Mutating a minibinder against Campylobacter acyl carrier protein

A serine is the landmark of this site on the Campylobacter acyl carrier protein: it belongs to the conserved Asp-Ser motif where such proteins carry their phosphopantetheine arm. Around it lie acidic side chains and a helix with an exposed hydrophobic face.

Target sequence: MNKKEFLNALEEILNVPQNSLNENDKLDDFEEWDSIAYLEITVLFSKEFSIDVKPEEIKLSSTVKDLLGVCKLC

Starting 77-residue minibinder: SSRIKKRVARVLEEILEIVKDGDEEGSKKKLRKYLELLAESPDPEIREAVKEYIENNDDSDDDLIDVAKFLKKKLLQ

In silico complex, binder last:
């Protein structure tokens, strides 16, 4: 999964328009940044990147760029 | 809300696919952890339903797969 595909998946998870996310966006500003989103991203990391990241680590991410860093896309 | 239920149903479907295709024992332990996270859902209906099933069926990983299938079916109604 490349950076564009990851951002599109993240836009779906956060319920925002396609191609609307920027790397410096603060995750806490999104209404659907919650425990369901942490779980969906944990599953995405496991399924697409074979990365076992705990939801509590996902929760600590501040920006979209931080999530890209976890899966090594930035 | 209806949006929260759709989000949970989507992630449960993805979890069930991982359990079917992965290391069964490791995947079942992850399923249990994922269902426990759903027990902290912002939706009280989802939170209580998940807690009830986990508490009544917490002795078997196979019971957790049945819980996930039931919740997915219930949430799509």
């Amino acid at each position: 999964m490349n950076k564009k595909e990851f951002l599109n998946a993240l836009e779906e998870i956060l319920n925002v328009p396609q191609n609307s996310l920027n790397e410096n966006d603060k995750l806490d500003d999104f209404e659907e940044w919650d425990s369901i989103a942490y779980l969906e991203i944990t599953v995405l990391f496991s399924k697409e990147f074979s990365i076992d990241v705990k939801p509590e680590e996902i929760k600590l991410s501040s920006t979209v760029k931080d999530l890209l860093g976890v899966c090594k896309l930035c | 809300s209806s949006r929260i239920k759709k989000r949970v149903a989507r992630v449960l479907e993805e979890i069930l696919e991982i359990v079917k295709d992965g290391d069964e024992e490791g995947s079942k332990k992850k399923l249990r952890k994922y269902l426990e996270l759903l027990a902290e859902s912002p939706d009280p209906e989802i939170r209580e339903a998940v807690k009830e099933y986990i508490e009544n069926n917490d002795d078997s990983d196979d019971d957790l797969i049945d819980v996930a299938k039931f919740l997915k079916k219930k949430l799509l109604q």

All structures and binding outcomes here were computed, and none was measured. Each step mutated the parent, meaning the best design up to that point.

Step 1, E14L, lowered predicted affinity relative to the parent. On the binder's first helix, Glu14 had only grazed target Val43 and Lys47, whereas leucine rested against both. The closer packing did not pay, perhaps because it removed a negative charge near the lysine.

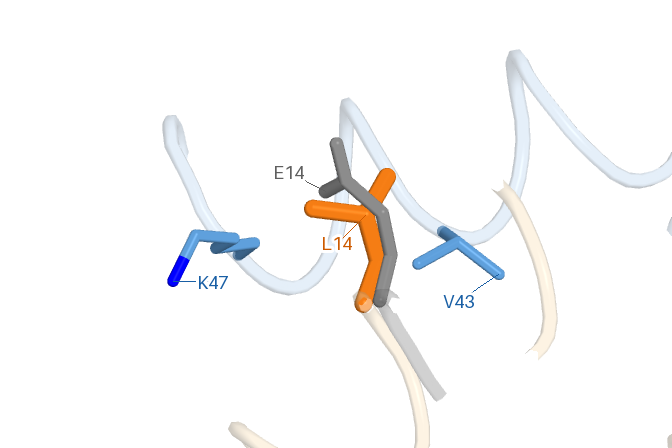
E14L beside target Val43 and Lys47, with the old side chain gray, the new one orange and target residues blue. Only one of the repeated predictions is pictured each time, with dashes for its possible hydrogen bonds; the text counts only contacts that most of the models share.

Step 2, R7I, probably impaired recognition severely, per the model. Binder Arg7, on the first helix, had formed salt bridges with target Glu32, Asp34 and Glu40, hydrogen-bonded to the Glu32 backbone and leaned on Ile36. The variant could not be placed reliably. Isoleucine has neither the charge nor the reach to tie that acidic cluster together.

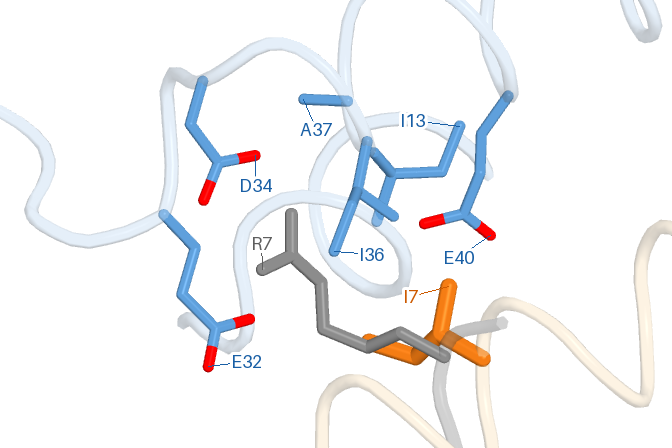
R7I overlaid on the parent's pose, near target Glu32, Asp34, Ile36 and Glu40.

Step 3 combined R7Y, V11Y and L37I, and the model suggested they greatly hindered recognition. In the parent, Val11 lay against target Leu39, Glu40 and Val43, and the binder's second-helix Leu37 met target Pro55. No trustworthy complex emerged. Losing the arginine may have been enough, so the other mutations could not be judged.

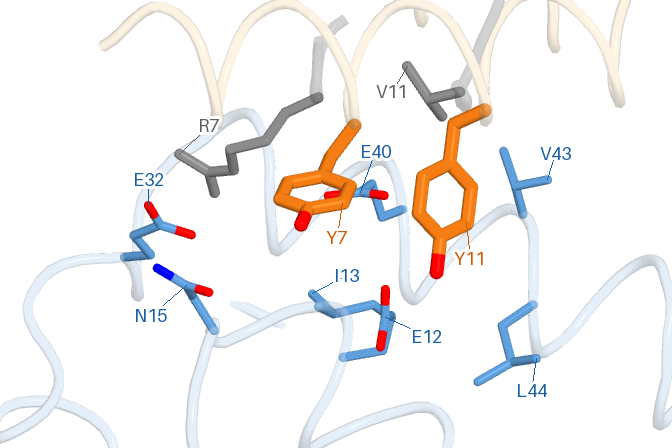
R7Y and V11Y overlaid on the parent's pose, near target Glu32, Glu40 and Val43.

Step 4 set V11F, E17Y, E40S and P42Y against the parent, and the prediction was roughly a tie, so the parent stayed. Binder Phe11 kept valine's partners, while Tyr17 traded a salt bridge to target Lys47 for packing. Binder positions 40 and 42 made little contact before or after, and Tyr34 lost target Leu39. Position 11 apparently had room for a ring.

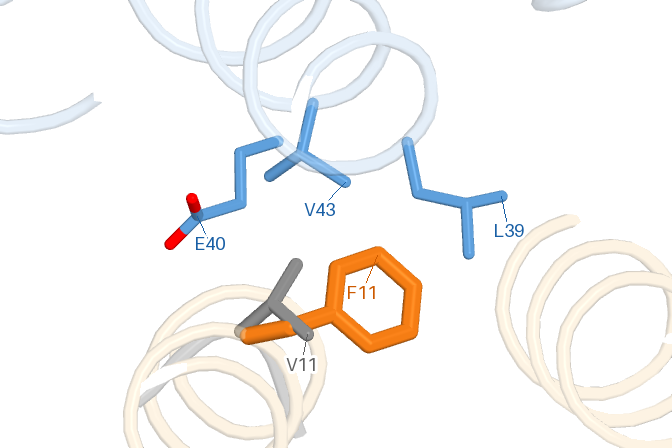
V11F beside target Leu39, Glu40 and Val43.

In step 5, the variant with R3E, V8Y, K30R and L38E was predicted to associate far less readily. Binder Arg3 and Lys30 had paired with target Glu32 and Asp52, while binder Val8 and Leu38 covered target Ile36 and Leu39. The new binding mode was uncertain. Placing glutamates beside an acid and a hydrophobe plausibly hurt, though no mutation was isolated.

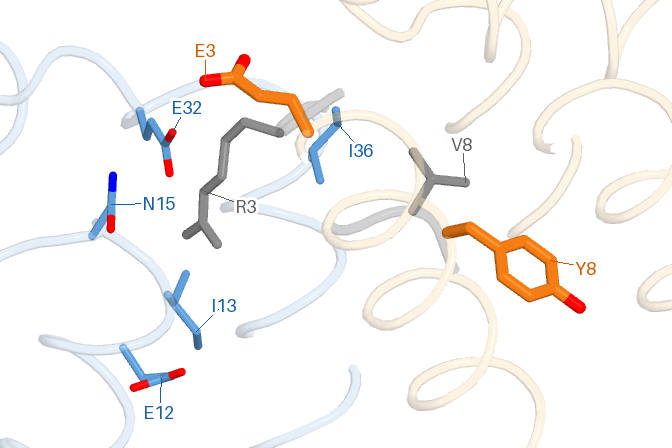
R3E and V8Y overlaid on the parent's pose, near target Glu12, Asn15, Glu32 and Ile36.

Step 6 examined R7Q, which sharply diminished modelled binding. No dependable pose was found. Glutamine can donate hydrogen bonds but cannot replace the salt bridges of binder Arg7, suggesting that polarity alone was insufficient.

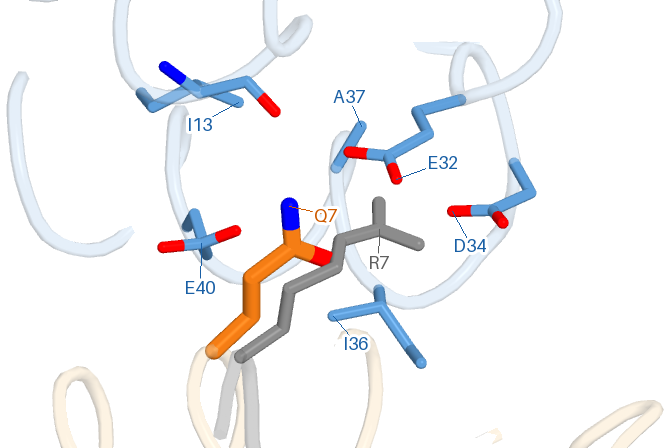
R7Q overlaid on the parent's pose, near target Glu32, Asp34 and Glu40.

Step 7, V8A with K33S, raised predicted affinity and became the parent. Binder Ala8 retained only a light touch on target Ile36, and Ser33 dropped lysine's marginal contacts with target Lys54, Pro55 and Glu56. Elsewhere, binder Ile4, Glu14 and Tyr34 gained packing against target Ile36, Val43 and Pro55, respectively, although binder Arg10 lost its salt bridge and Tyr34 left target Val43. Smaller side chains may have let the helices settle differently.

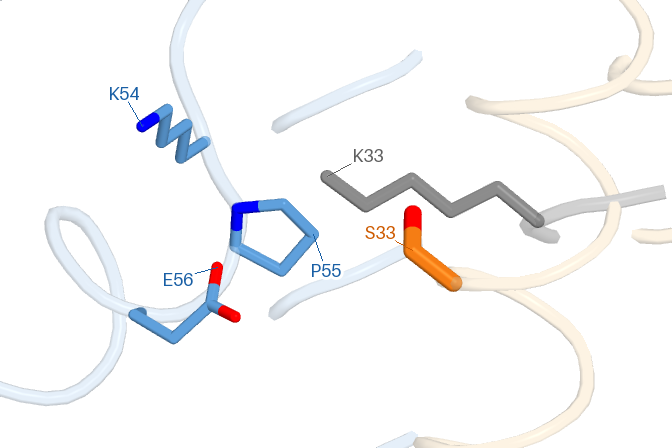
K33S beside target Lys54, Pro55 and Glu56.

Step 8 brought I18A, K30L and E40F, which by the model's estimate probably impaired recognition badly. Binder Ile18 had rested on target Val43 and Lys47, binder Lys30 had paired with target Asp52, and the binder's own Glu40 was peripheral. With no credible pose, lost packing, lost charge and added bulk could not be told apart as causes.

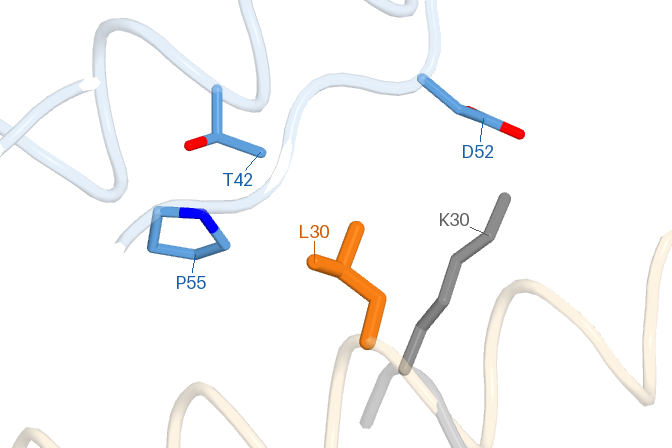
K30L overlaid on the parent's pose, near target Thr42, Asp52 and Pro55.

Step 9 introduced I4A, G22M and N56E, which the model suggested enhanced recognition, and all were kept. Binder Ala4 withdrew most of isoleucine's contact with target Ile36, and binder Arg7 gained packing against target Glu40. Binder positions 22, in a loop, and 56, on the third helix, had no lasting target contact either way. The contacts did not clearly explain the gain.

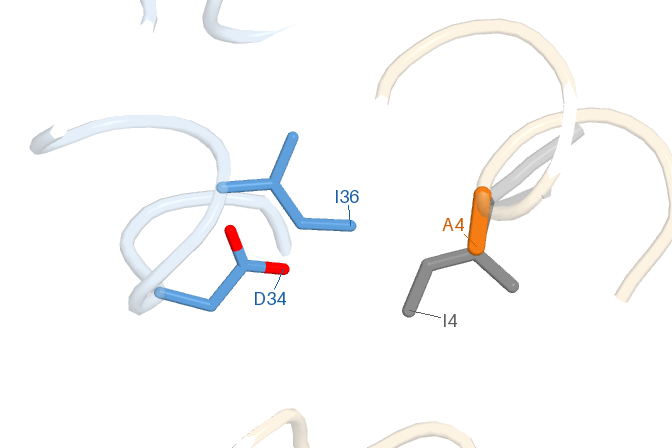
I4A beside target Asp34 and Ile36.

Step 10 compared R7E plus E14Y with the parent, which held a large predicted advantage. Glutamate at binder position 7 would face the target's acidic cluster and presumably be repelled. Tyrosine also removed the charge with which binder Glu14 by then bridged to target Lys47. The model found no convincing arrangement.

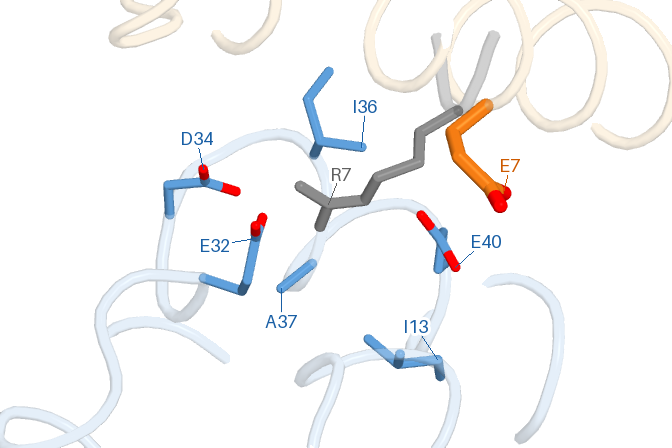
R7E beside target Glu32, Asp34 and Glu40.

In step 11, the R7V variant was expected to associate much less readily. Binder Val7 still lay against target Ile36 and Glu40, but the salt bridges were gone. Since the packing survived, this pointed to charge as arginine's main contribution.

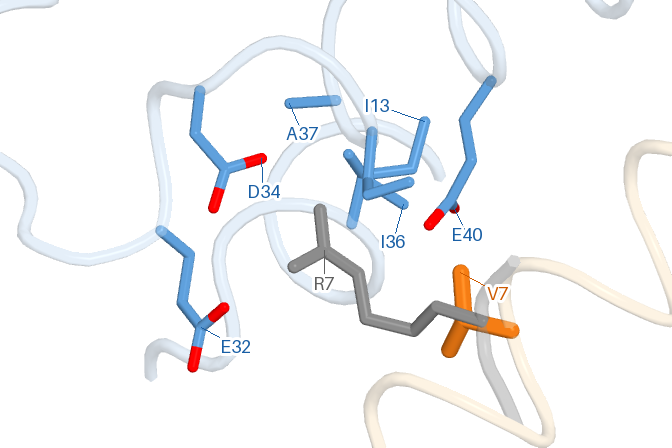
R7V beside target Glu32, Asp34, Ile36 and Glu40.

Step 12 examined A4M with I18V, and computed binding was diminished. Binder Met4 merely brushed target Asp34 and Ile36, while shortening binder residue 18 moved its contact from target Val43 to Lys47. Binder Arg3 also lost a hydrogen bond to the target Glu12 backbone, and binder Arg7 its packing against target Glu40. Either mutation might have shifted the first helix.

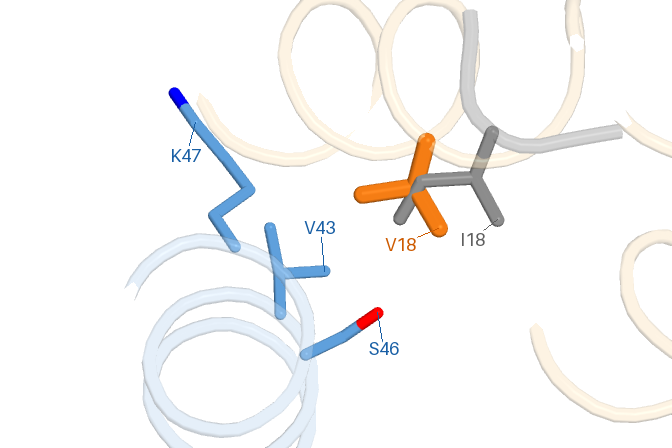
I18V beside target Val43, Ser46 and Lys47.

Step 13, comprising E14D, Y34M, P42V and I46R, lowered predicted affinity. Binder Asp14 preserved glutamate's contacts, but Met34 held target Leu39 without reaching Val43. In the binder's loop, Val42 lost proline's contact with target Asp34, and the third-helix Arg46 lost a faint one with target Ile36. These small losses may have added up.

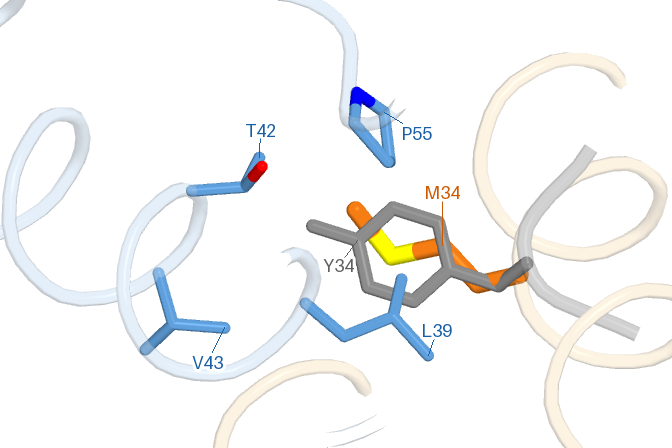
Y34M beside target Leu39, Thr42, Val43 and Pro55.

Step 14, L37M, probably enhanced recognition according to the model, and was carried forward. Like leucine, binder Met37 nestled among target Ser35, Tyr38, Leu39 and Pro55, but it also reached Glu56 and made a backbone hydrogen bond to Ser35. The longer, unbranched side chain seemingly allowed a closer fit.

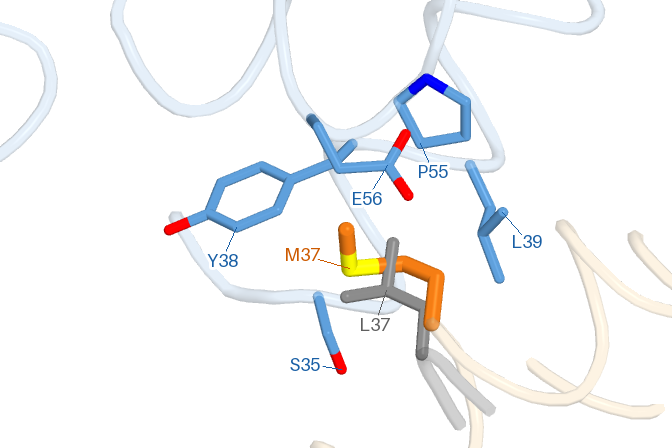
L37M beside target Ser35, Tyr38, Leu39, Pro55 and Glu56.

Step 15 paired R7L with E14N, and the model suggested recognition was greatly hindered. Of arginine's target partners, binder Leu7 kept only Ile36. Binder Asn14 replaced the salt bridge to target Lys47 with a hydrogen bond. Binder Arg10 picked up salt bridges to target Glu12 and Glu40, evidently without making up the loss.

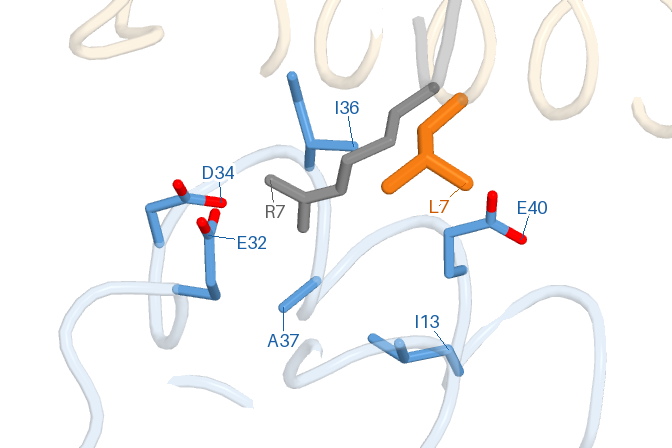
R7L beside target Glu32, Asp34, Ile36 and Glu40.

Step 16 set I15V, K30M, Y34A and M37S against the parent, and the predicted advantage went to the variant, which replaced it. Binder Ser37 gave up much of methionine's packing, but kept target Pro55 and the hydrogen bond to Ser35, adding another to that serine's backbone. Binder Ala34 retained only target Leu39, binder Met30 exchanged the salt bridge with target Asp52 for packing against Thr42, and binder Val15 skimmed target Leu39 and Val43. Binder Ser33 gained target Pro55, while binder Glu14 lost its salt bridge. A slimmer second helix may have seated better, but the credit belonged to the set.

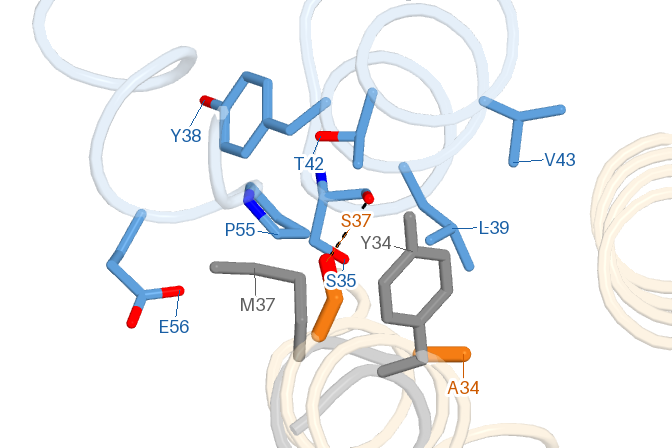
M37S and Y34A beside target Ser35, Leu39, Thr42, Val43 and Pro55.

In step 17, the variant with A34I and S41E was predicted to associate less readily. Binder Ile34 only grazed target Leu39 and Val43, despite being larger. In the binder's loop, Glu41 hydrogen-bonded to target Ser35 and met Ile36, but the earlier backbone hydrogen bond disappeared. Binder Ile18, Met30 and Ser33 lost packing, although Ser37 gained some and Glu14 recovered its salt bridge. The added bulk may have pushed the surfaces out of register.

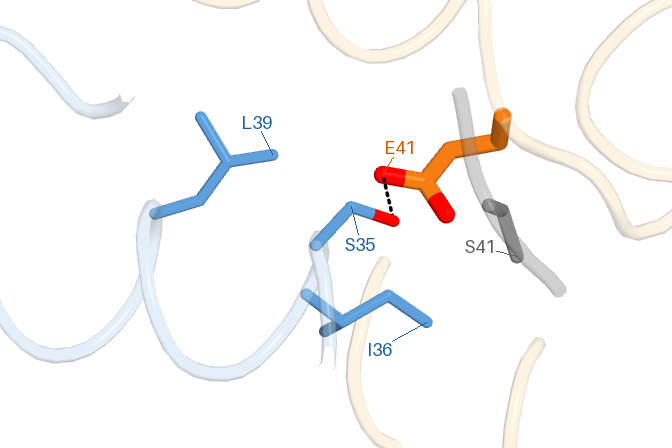
S41E beside target Ser35, Ile36 and Leu39.

The best design came from step 16 and carried I4A, V8A, I15V, G22M, K30M, K33S, Y34A, L37S and N56E. Its predicted binding was far better than the starting design's, with a confidently modelled interface.

Its sequence: SSRAKKRAARVLEEVLEIVKDMDEEGSKKMLRSALESLAESPDPEIREAVKEYIEENDDSDDDLIDVAKFLKKKLLQ

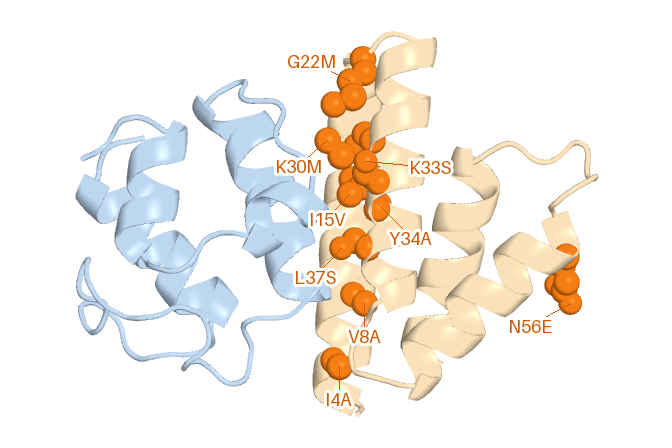
The whole final complex, with the target pale blue, the binder pale orange and side chains that differ from the start as orange spheres.

Above all, the predictions favored arginine at binder position 7, facing target Glu32, Asp34 and Glu40. Every variant lacking it fared far worse, whether the replacement was hydrophobic, aromatic, neutral polar or acidic. Binder Arg3 supported it at target Glu32. Along the target's Leu39, Thr42 and Val43, the favored design placed hydrophobic side chains at binder positions 11, 18, 30 and 38, though glutamate beat leaucine at position 14, near target Lys47.

Around target Ser35 and Pro55, the predictions favored a close fit, with hydrogen bonds to the serine from binder positions 37 and 41. Methionine beat leucine at 37, and serine served there alongside a trimmed position 34. Small residues at binder positions 4, 8, 33 and 34 accompanied gains, always within combined mutations. The things to avoid were losing the arginine and, more tentatively, putting acids opposite the acidic cluster, shortening binder Ile18 or restoring bulk at the trimmed positions.